Side-chain changes in a minibinder against a SnoaL-like domain-containing protein

A tyrosine on a loop of the target, a SnoaL-like domain-containing protein, offers a binder both an aromatic ring to rest against and a hydroxyl group for hydrogen bonding. Neighbouring helices add a mixture of nonpolar and polar side chains to the site. The binder considered here is a helical minibinder of 71 residues. All structures and outcomes come from computational prediction, and none has been measured in an experiment.

Target sequence: MHPFRKAVEERDVTAVEAMLADTVVFTSPVVFKPYVGKAITAALLRGVLRVFEDFRYIREIADGNGRDHAFVFEATIAGASGASGKKVMGCDFLHFNEDGLIDDFMVMVRPMSGAMALSEAMGAQFDRIQQEALELAQQFAGA

Starting binder sequence: SVAETISALGIILEVLKLEKENFEVKAELTEETDPGGVNSPKAKAFWAKVKEVKAKIKATEALKKATEGLQ

The starting binder meets the target through its first helix. Binder residues Glu14, Leu18 and Glu21 gather around the loop tyrosine, Tyr35, while Leu18, Glu19 and Asn22 touch the target's Phe126. Each variant makes one change to the parent sequence, meaning the best design up to that point, and is compared with it.

(1) Changing binder Glu19 to Val, in the first helix, is expected to hurt greatly. The glutamate lies against target Phe126, close to the like charge of target Asp127. Valine removes that possible repulsion, yet the binder can no longer be placed reliably. A short, branched side chain may cover the ring less well and is less suited to a helix.

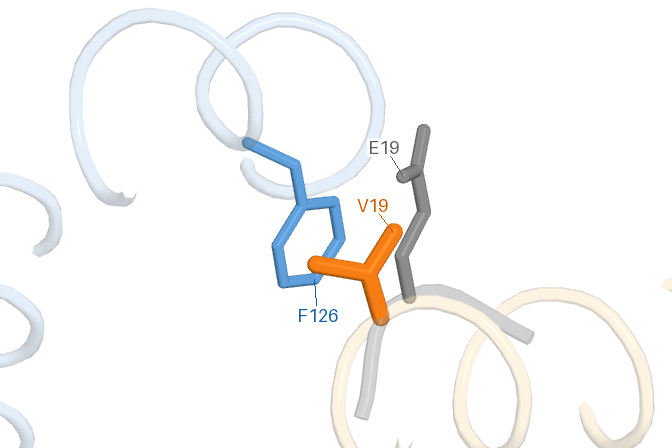
Glu19 to Val is overlaid on the parent's pose, with the old side chain in gray, the new one in orange and target Phe126 in blue. Throughout, dashed lines are the polar contacts of just the one model drawn; some don't hold up in repeat predictions, and the text doesn't count them.

(2) With Ile12 to Gln, earlier in the same helix, the binder is far less likely to bind, by the model. Isoleucine rests on target Gln130 and Leu134, whereas glutamine yields no dependable arrangement of the complex. A polar amide is probably a poor partner for the target's leucine.

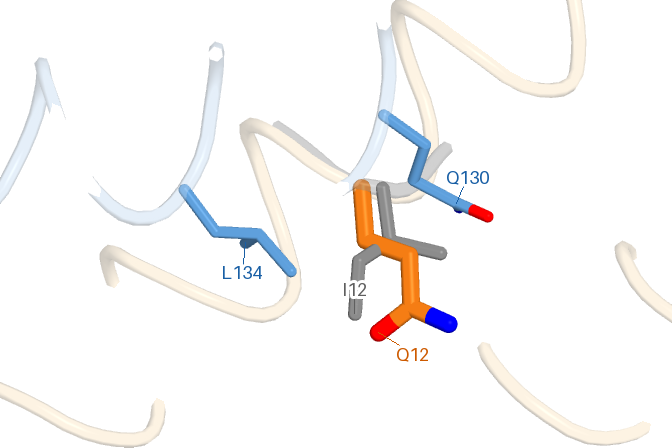
Ile12 to Gln is shown with target Gln130 and Leu134.

(3) Leu18 to Trp, in the middle of the first helix, is computed to be strongly unfavorable. Leucine sits among target Val31, Tyr35, Leu44 and Phe126. Tryptophan keeps these partners and reaches target Met122 and Ile129, but the backbone hydrogen bond to Tyr35 disappears. Binder Asn22 also loses its packing on target Ser119 and its bond to that residue's backbone, suggesting that the larger ring displaces the helix.

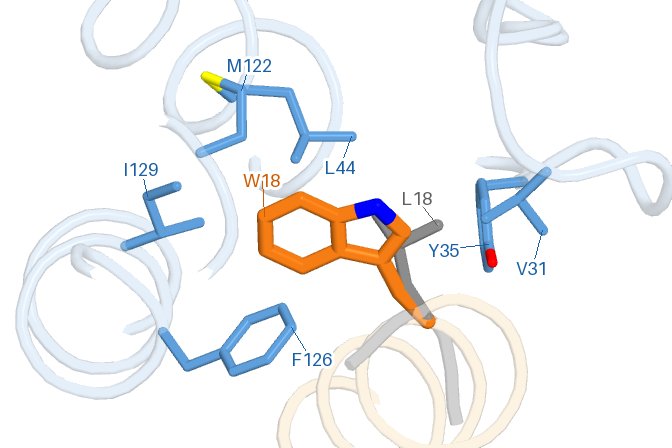
Leu18 to Trp appears among target Val31, Tyr35, Leu44, Met122, Phe126 and Ile129.

(4) After the change of binder Lys17 to Tyr, predicted binding is sharply reduced. Both side chains only graze target Tyr35, and the differences lie elsewhere. Binder Glu21 trades its hydrogen bond with Tyr35 for one with the backbone of target Phe32, and binder Leu18 leaves target Leu44. A bulky ring at the rim may thus disturb its neighbours.

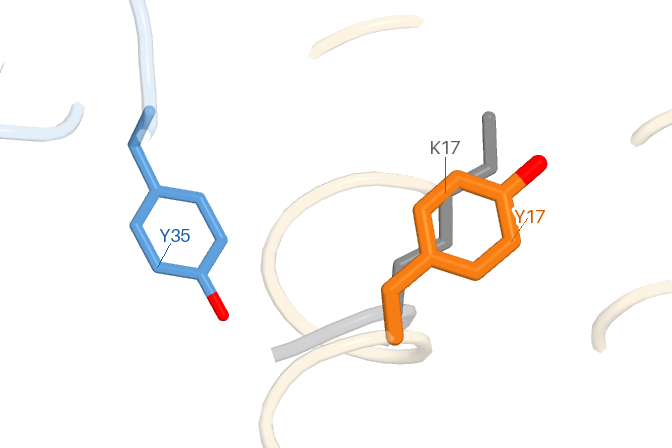
Lys17 to Tyr is drawn beside target Tyr35.

(5) Lys17 to Thr, at the same position, is predicted to be harmless, though no better. Threonine brushes target Lys33 as well as the Tyr35 that lysine grazes. Neither the length nor the positive charge of lysine seems essential here. The parent sequence keeps Lys17.

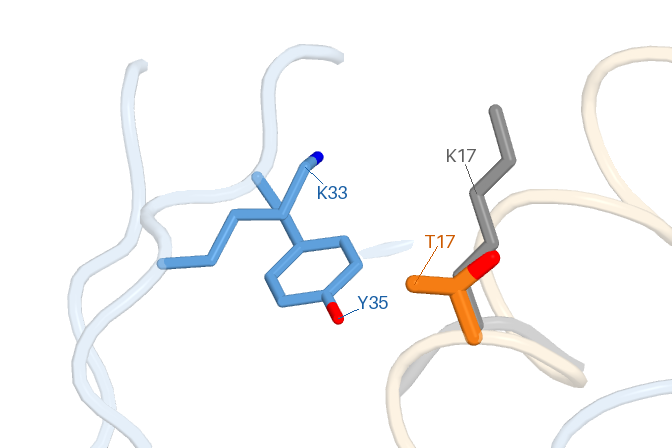
Lys17 to Thr is shown with target Lys33 and Tyr35.

(6) Binder Ile12 to Tyr is predicted to be very harmful. The packing against target Gln130 and Leu134 gives way to an uncertain placement of the binder. Since glutamine also fares badly, this patch appears to prefer a compact aliphatic side chain to a longer one with a polar tip.

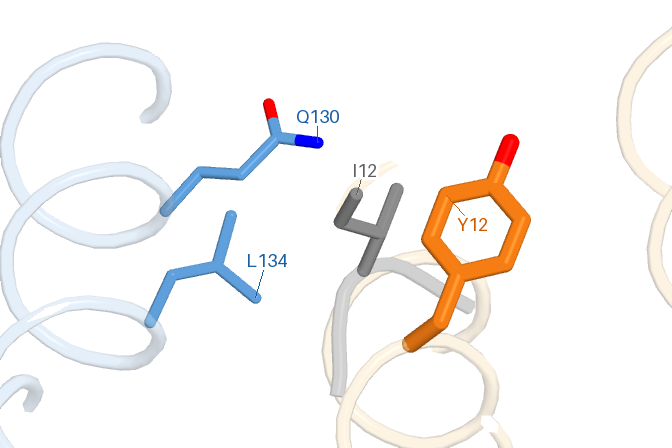
Ile12 to Tyr appears next to target Gln130 and Leu134.

(7) Changing Glu21 to Gln in the first helix greatly reduces predicted binding. Glutamate leans on target Val31 and hydrogen bonds to target Tyr35, while the glutamine variant finds no convincing position. The side chains are nearly the same size, so the difference may lie in the carboxylate, a stronger acceptor for the tyrosine hydroxyl.

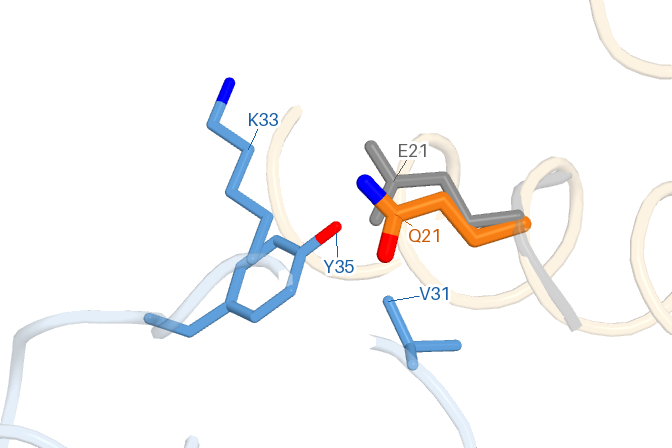
Glu21 to Gln is overlaid on the parent's pose, with target Val31, Lys33 and Tyr35.

(8) Asn22 to Leu, one residue further along, is computed to be highly unfavorable. Asparagine hydrogen bonds to both the side chain and the backbone of target Ser119, and fits against that serine and target Phe126. With leucine, the model cannot settle on a complex. Leucine has similar bulk but no polar group, which points to the lost bonds as the cause.

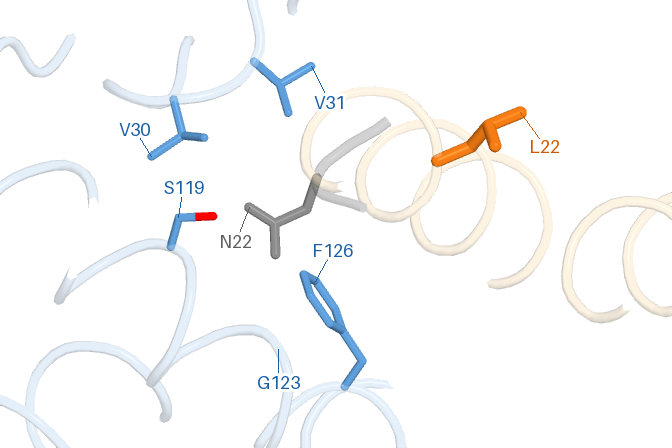
Asn22 to Leu is set on the parent's pose, among target Val30, Val31, Ser119, Gly123 and Phe126.

(9) Thr67 to Tyr, in the binder's second helix, leaves predicted binding essentially unchanged. Neither residue makes lasting contact with the target, so the added ring presumably has nothing to contribute to the interface. The change is not carried forward.

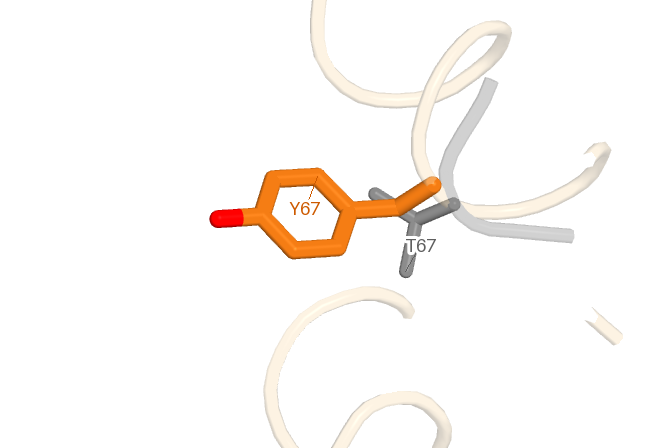
Thr67 to Tyr is shown with no target residue near enough to be drawn.

(10) The change of Leu16 to Gln, in the first helix, is expected to hurt badly. Leucine only skims target Gln130, yet with glutamine the binder has no reliable placement. So faint a contact does not explain the result. One possibility is that the leucine supports the binder's own fold.

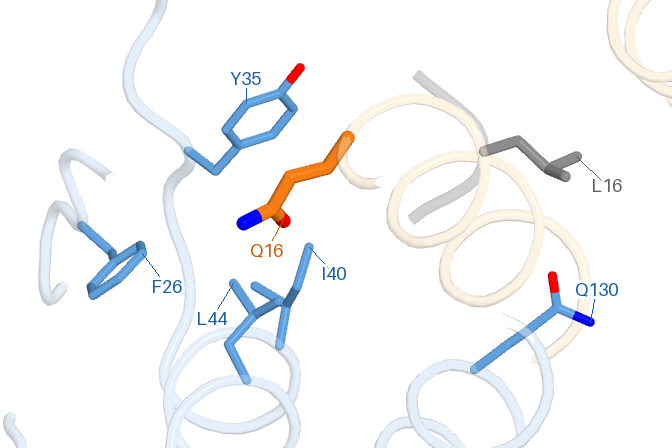
Leu16 to Gln is overlaid on the parent's pose, with target Phe26, Tyr35, Ile40, Leu44 and Gln130.

(11) Leu29 to Tyr, late in the first helix, makes the binder more likely to bind, by the model. Leucine touches target Met116, and tyrosine keeps that contact while extending to target Met112. Flexible, sulfur-containing methionines pack well against aromatic rings, which plausibly accounts for the gain. This variant becomes the parent sequence.

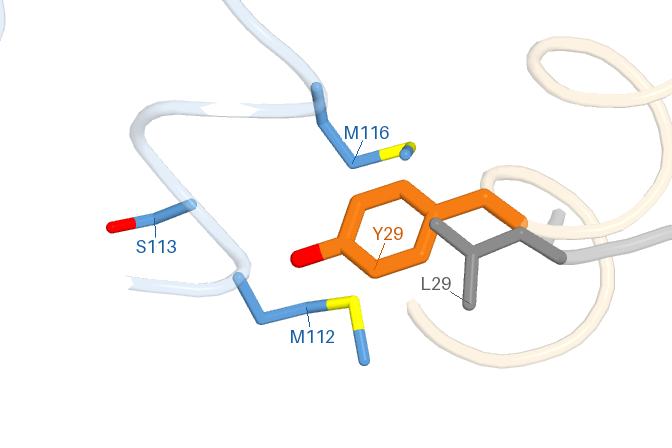
Leu29 to Tyr is drawn with target Met112, Ser113 and Met116.

(12) Binder Lys17 to Asp is predicted to be severely harmful. In the current parent sequence, the lysine lies near the like charge of target Lys33, so an acid might seem a natural partner. However, no trustworthy complex emerges. Aspartate favors helices poorly, and its charge may also conflict with the binder's own Glu14 and Glu21.

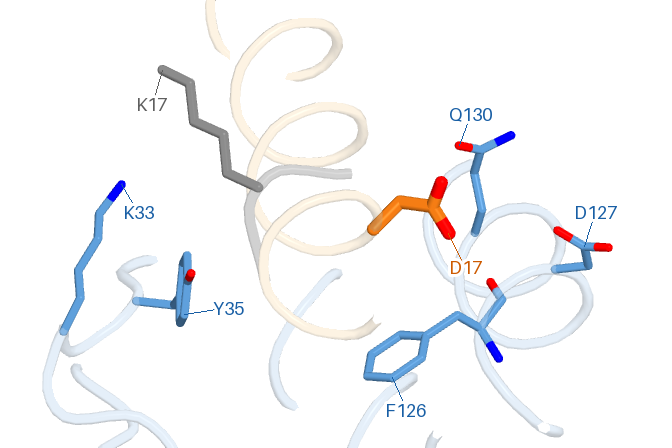
Lys17 to Asp is set on the parent's pose, with target Lys33, Tyr35, Phe126, Asp127 and Gln130.

(13) Glu21 to Gln, now in a binder carrying Tyr29, is computed to be unfavorable. Glutamine preserves the packing on target Val31 and the hydrogen bond to target Tyr35, and adds a bond to the backbone of target Lys33. Meanwhile, binder Glu14 loses its salt bridge to Lys33, and binder Phe23 parts from target Gly123. These losses may outweigh the new bond. The penalty is smaller than in variant 7, but both comparisons favor glutamate.

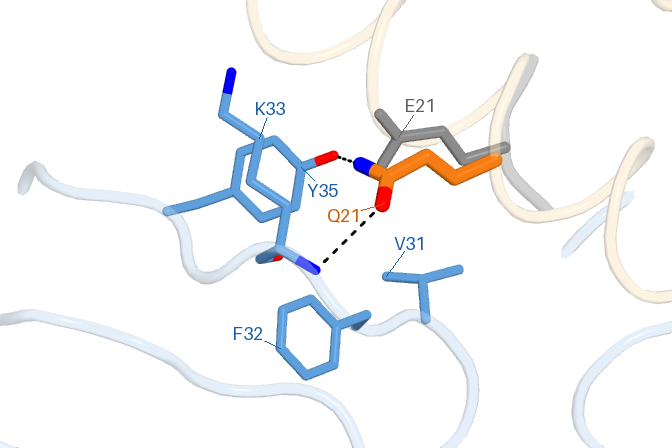
Glu21 to Gln appears beside target Val31, Phe32, Lys33 and Tyr35.

(14) With Leu16 to Ile, the binder is much less likely to bind, by the model. Its position on the target becomes uncertain, and leucine's glancing contact with target Gln130 again offers no explanation. Since both a polar residue and a nonpolar isomer do poorly, leucine's particular shape may matter, perhaps for packing within the binder.

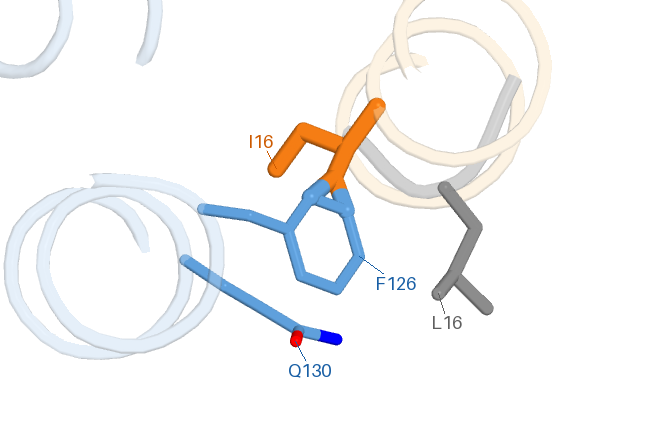
Leu16 to Ile is shown with target Phe126 and Gln130.

(15) Changing binder Glu21 to Lys is expected to hurt severely. In place of glutamate's contacts with target Val31 and Tyr35, there is no well-defined interface. The charged amine cannot accept a hydrogen bond from the tyrosine and would lie near target Lys33. Together with the glutamine variants, this suggests that the loop prefers an acidic partner here.

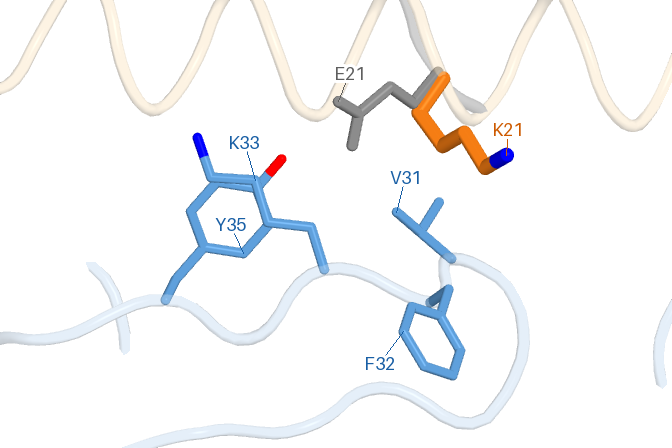
Glu21 to Lys is overlaid on the parent's pose, beside target Val31, Phe32, Lys33 and Tyr35.

(16) When Asn22 to Leu is repeated in the binder with Tyr29, predicted binding is greatly reduced. Leucine cannot supply asparagine's hydrogen bonds to target Ser119, and the complex is again unresolved. The added packing at binder position 29 apparently cannot make up for this polar anchor.

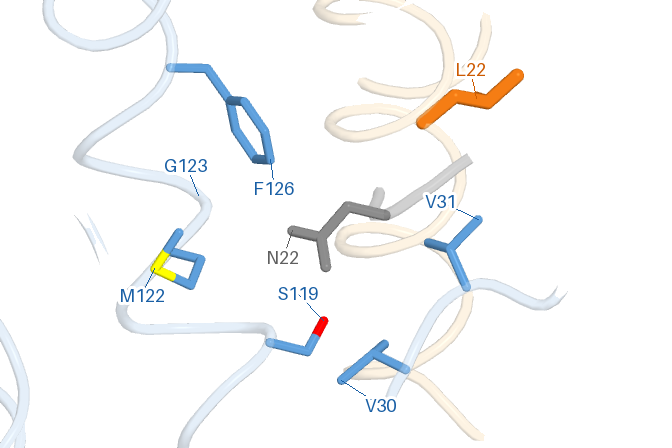
Asn22 to Leu is set on the parent's pose, with target Val30, Val31, Ser119, Met122, Gly123 and Phe126.

(17) Glu14 to Met, in the first helix, is predicted to be helpful. Glutamate forms a salt bridge with target Lys33 and rests on target Tyr35. Methionine gives up the bridge, stays against the tyrosine and reaches target Ile40. Covering this nonpolar surface may be worth more than an ion pair that competes with water. Met14 joins Tyr29 in the parent sequence.

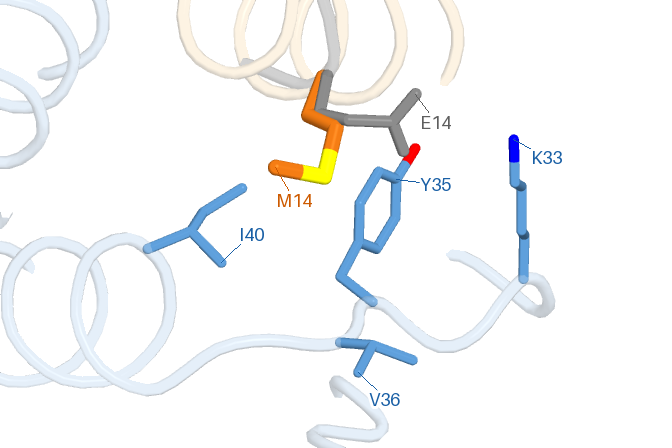
Glu14 to Met is drawn with target Lys33, Tyr35, Val36 and Ile40.

(18) Lys17 to Asp, made this time alongside binder Met14, is computed to be very unfavorable. The lysine makes only light contact with target Tyr35, while the aspartate variant cannot be positioned with confidence. Because binder Glu14 is gone, repulsion from it cannot be the whole explanation. A weakened helix or repulsion from binder Glu21 remains plausible.

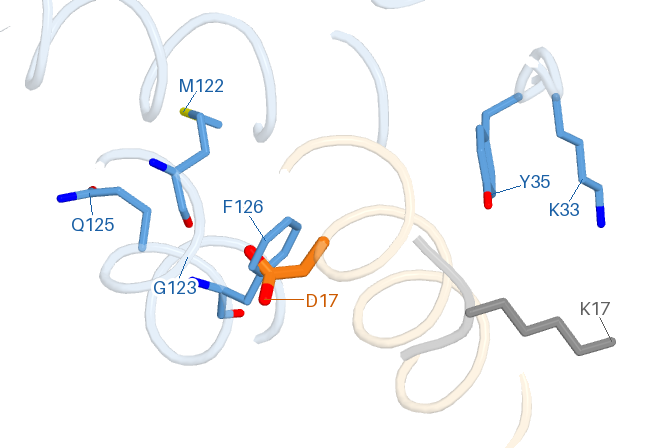
Lys17 to Asp is overlaid on the parent's pose, with target Lys33, Tyr35, Met122, Gly123, Gln125 and Phe126.

(19) Lys26 to Leu, in the first helix, is expected to help. Both side chains lie against target Ser119 and Glu120, but leucine cannot keep lysine's salt bridge to that glutamate. The binder's second helix now engages Glu120, with Lys42 forming a salt bridge and Phe46 packing against it. The benefit may come from this wider interface, in which the target's charge stays paired. The change is kept.

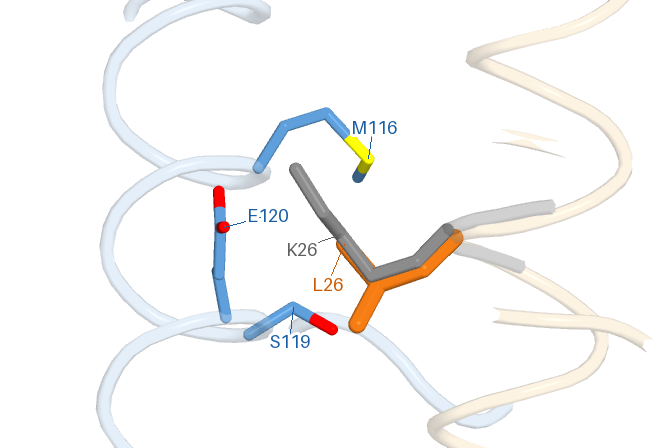
Lys26 to Leu is shown with target Met116, Ser119 and Glu120.

The best design overall combines Leu29 to Tyr, Glu14 to Met and Lys26 to Leu. Its interface is predicted with confidence, and by the model it is far more likely to bind than the starting design.

Final binder sequence: SVAETISALGIILMVLKLEKENFEVLAEYTEETDPGGVNSPKAKAFWAKVKEVKAKIKATEALKKATEGLQ

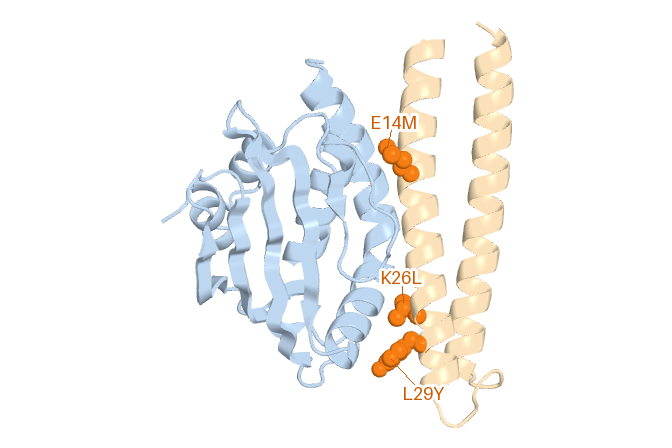
The whole final complex shows the target in pale blue and the binder in pale orange, with side chains that differ from the start as orange spheres.

For this target, the predictions favor a helix with a long, mostly nonpolar face. At one end, binder Ile11, Ile12 and Val15 cover target Ile40, Gln130, Ala133 and Leu134, with a compact aliphatic residue preferred at position 12. In the middle, binder Leu18 fits between target Tyr35 and Phe126, and a flexible, nonpolar methionine at position 14 lies on the tyrosine. At the other end, an aromatic residue at position 29 spans target Met112 and Met116. Leucine is favored at position 26, in a setting where binder Lys42 pairs with target Glu120. Binder Ile11, Val15, Phe23 and Val25 all touch the target, but their preferences are untested.

The predictions also favor specific polar residues on the binder: glutamate at position 21 for target Tyr35, asparagine at position 22 for target Ser119, and glutamate over valine at position 19, despite the nearby target Asp127. They disfavor tryptophan at position 18, glutamine or tyrosine at position 12, glutamine or lysine at position 21, and leucine at position 22. Even positions that scarcely meet the target are constrained in the model, since leucine is preferred to glutamine or isoleucine at position 16, and position 17 accepts lysine or threonine but not tyrosine or aspartate.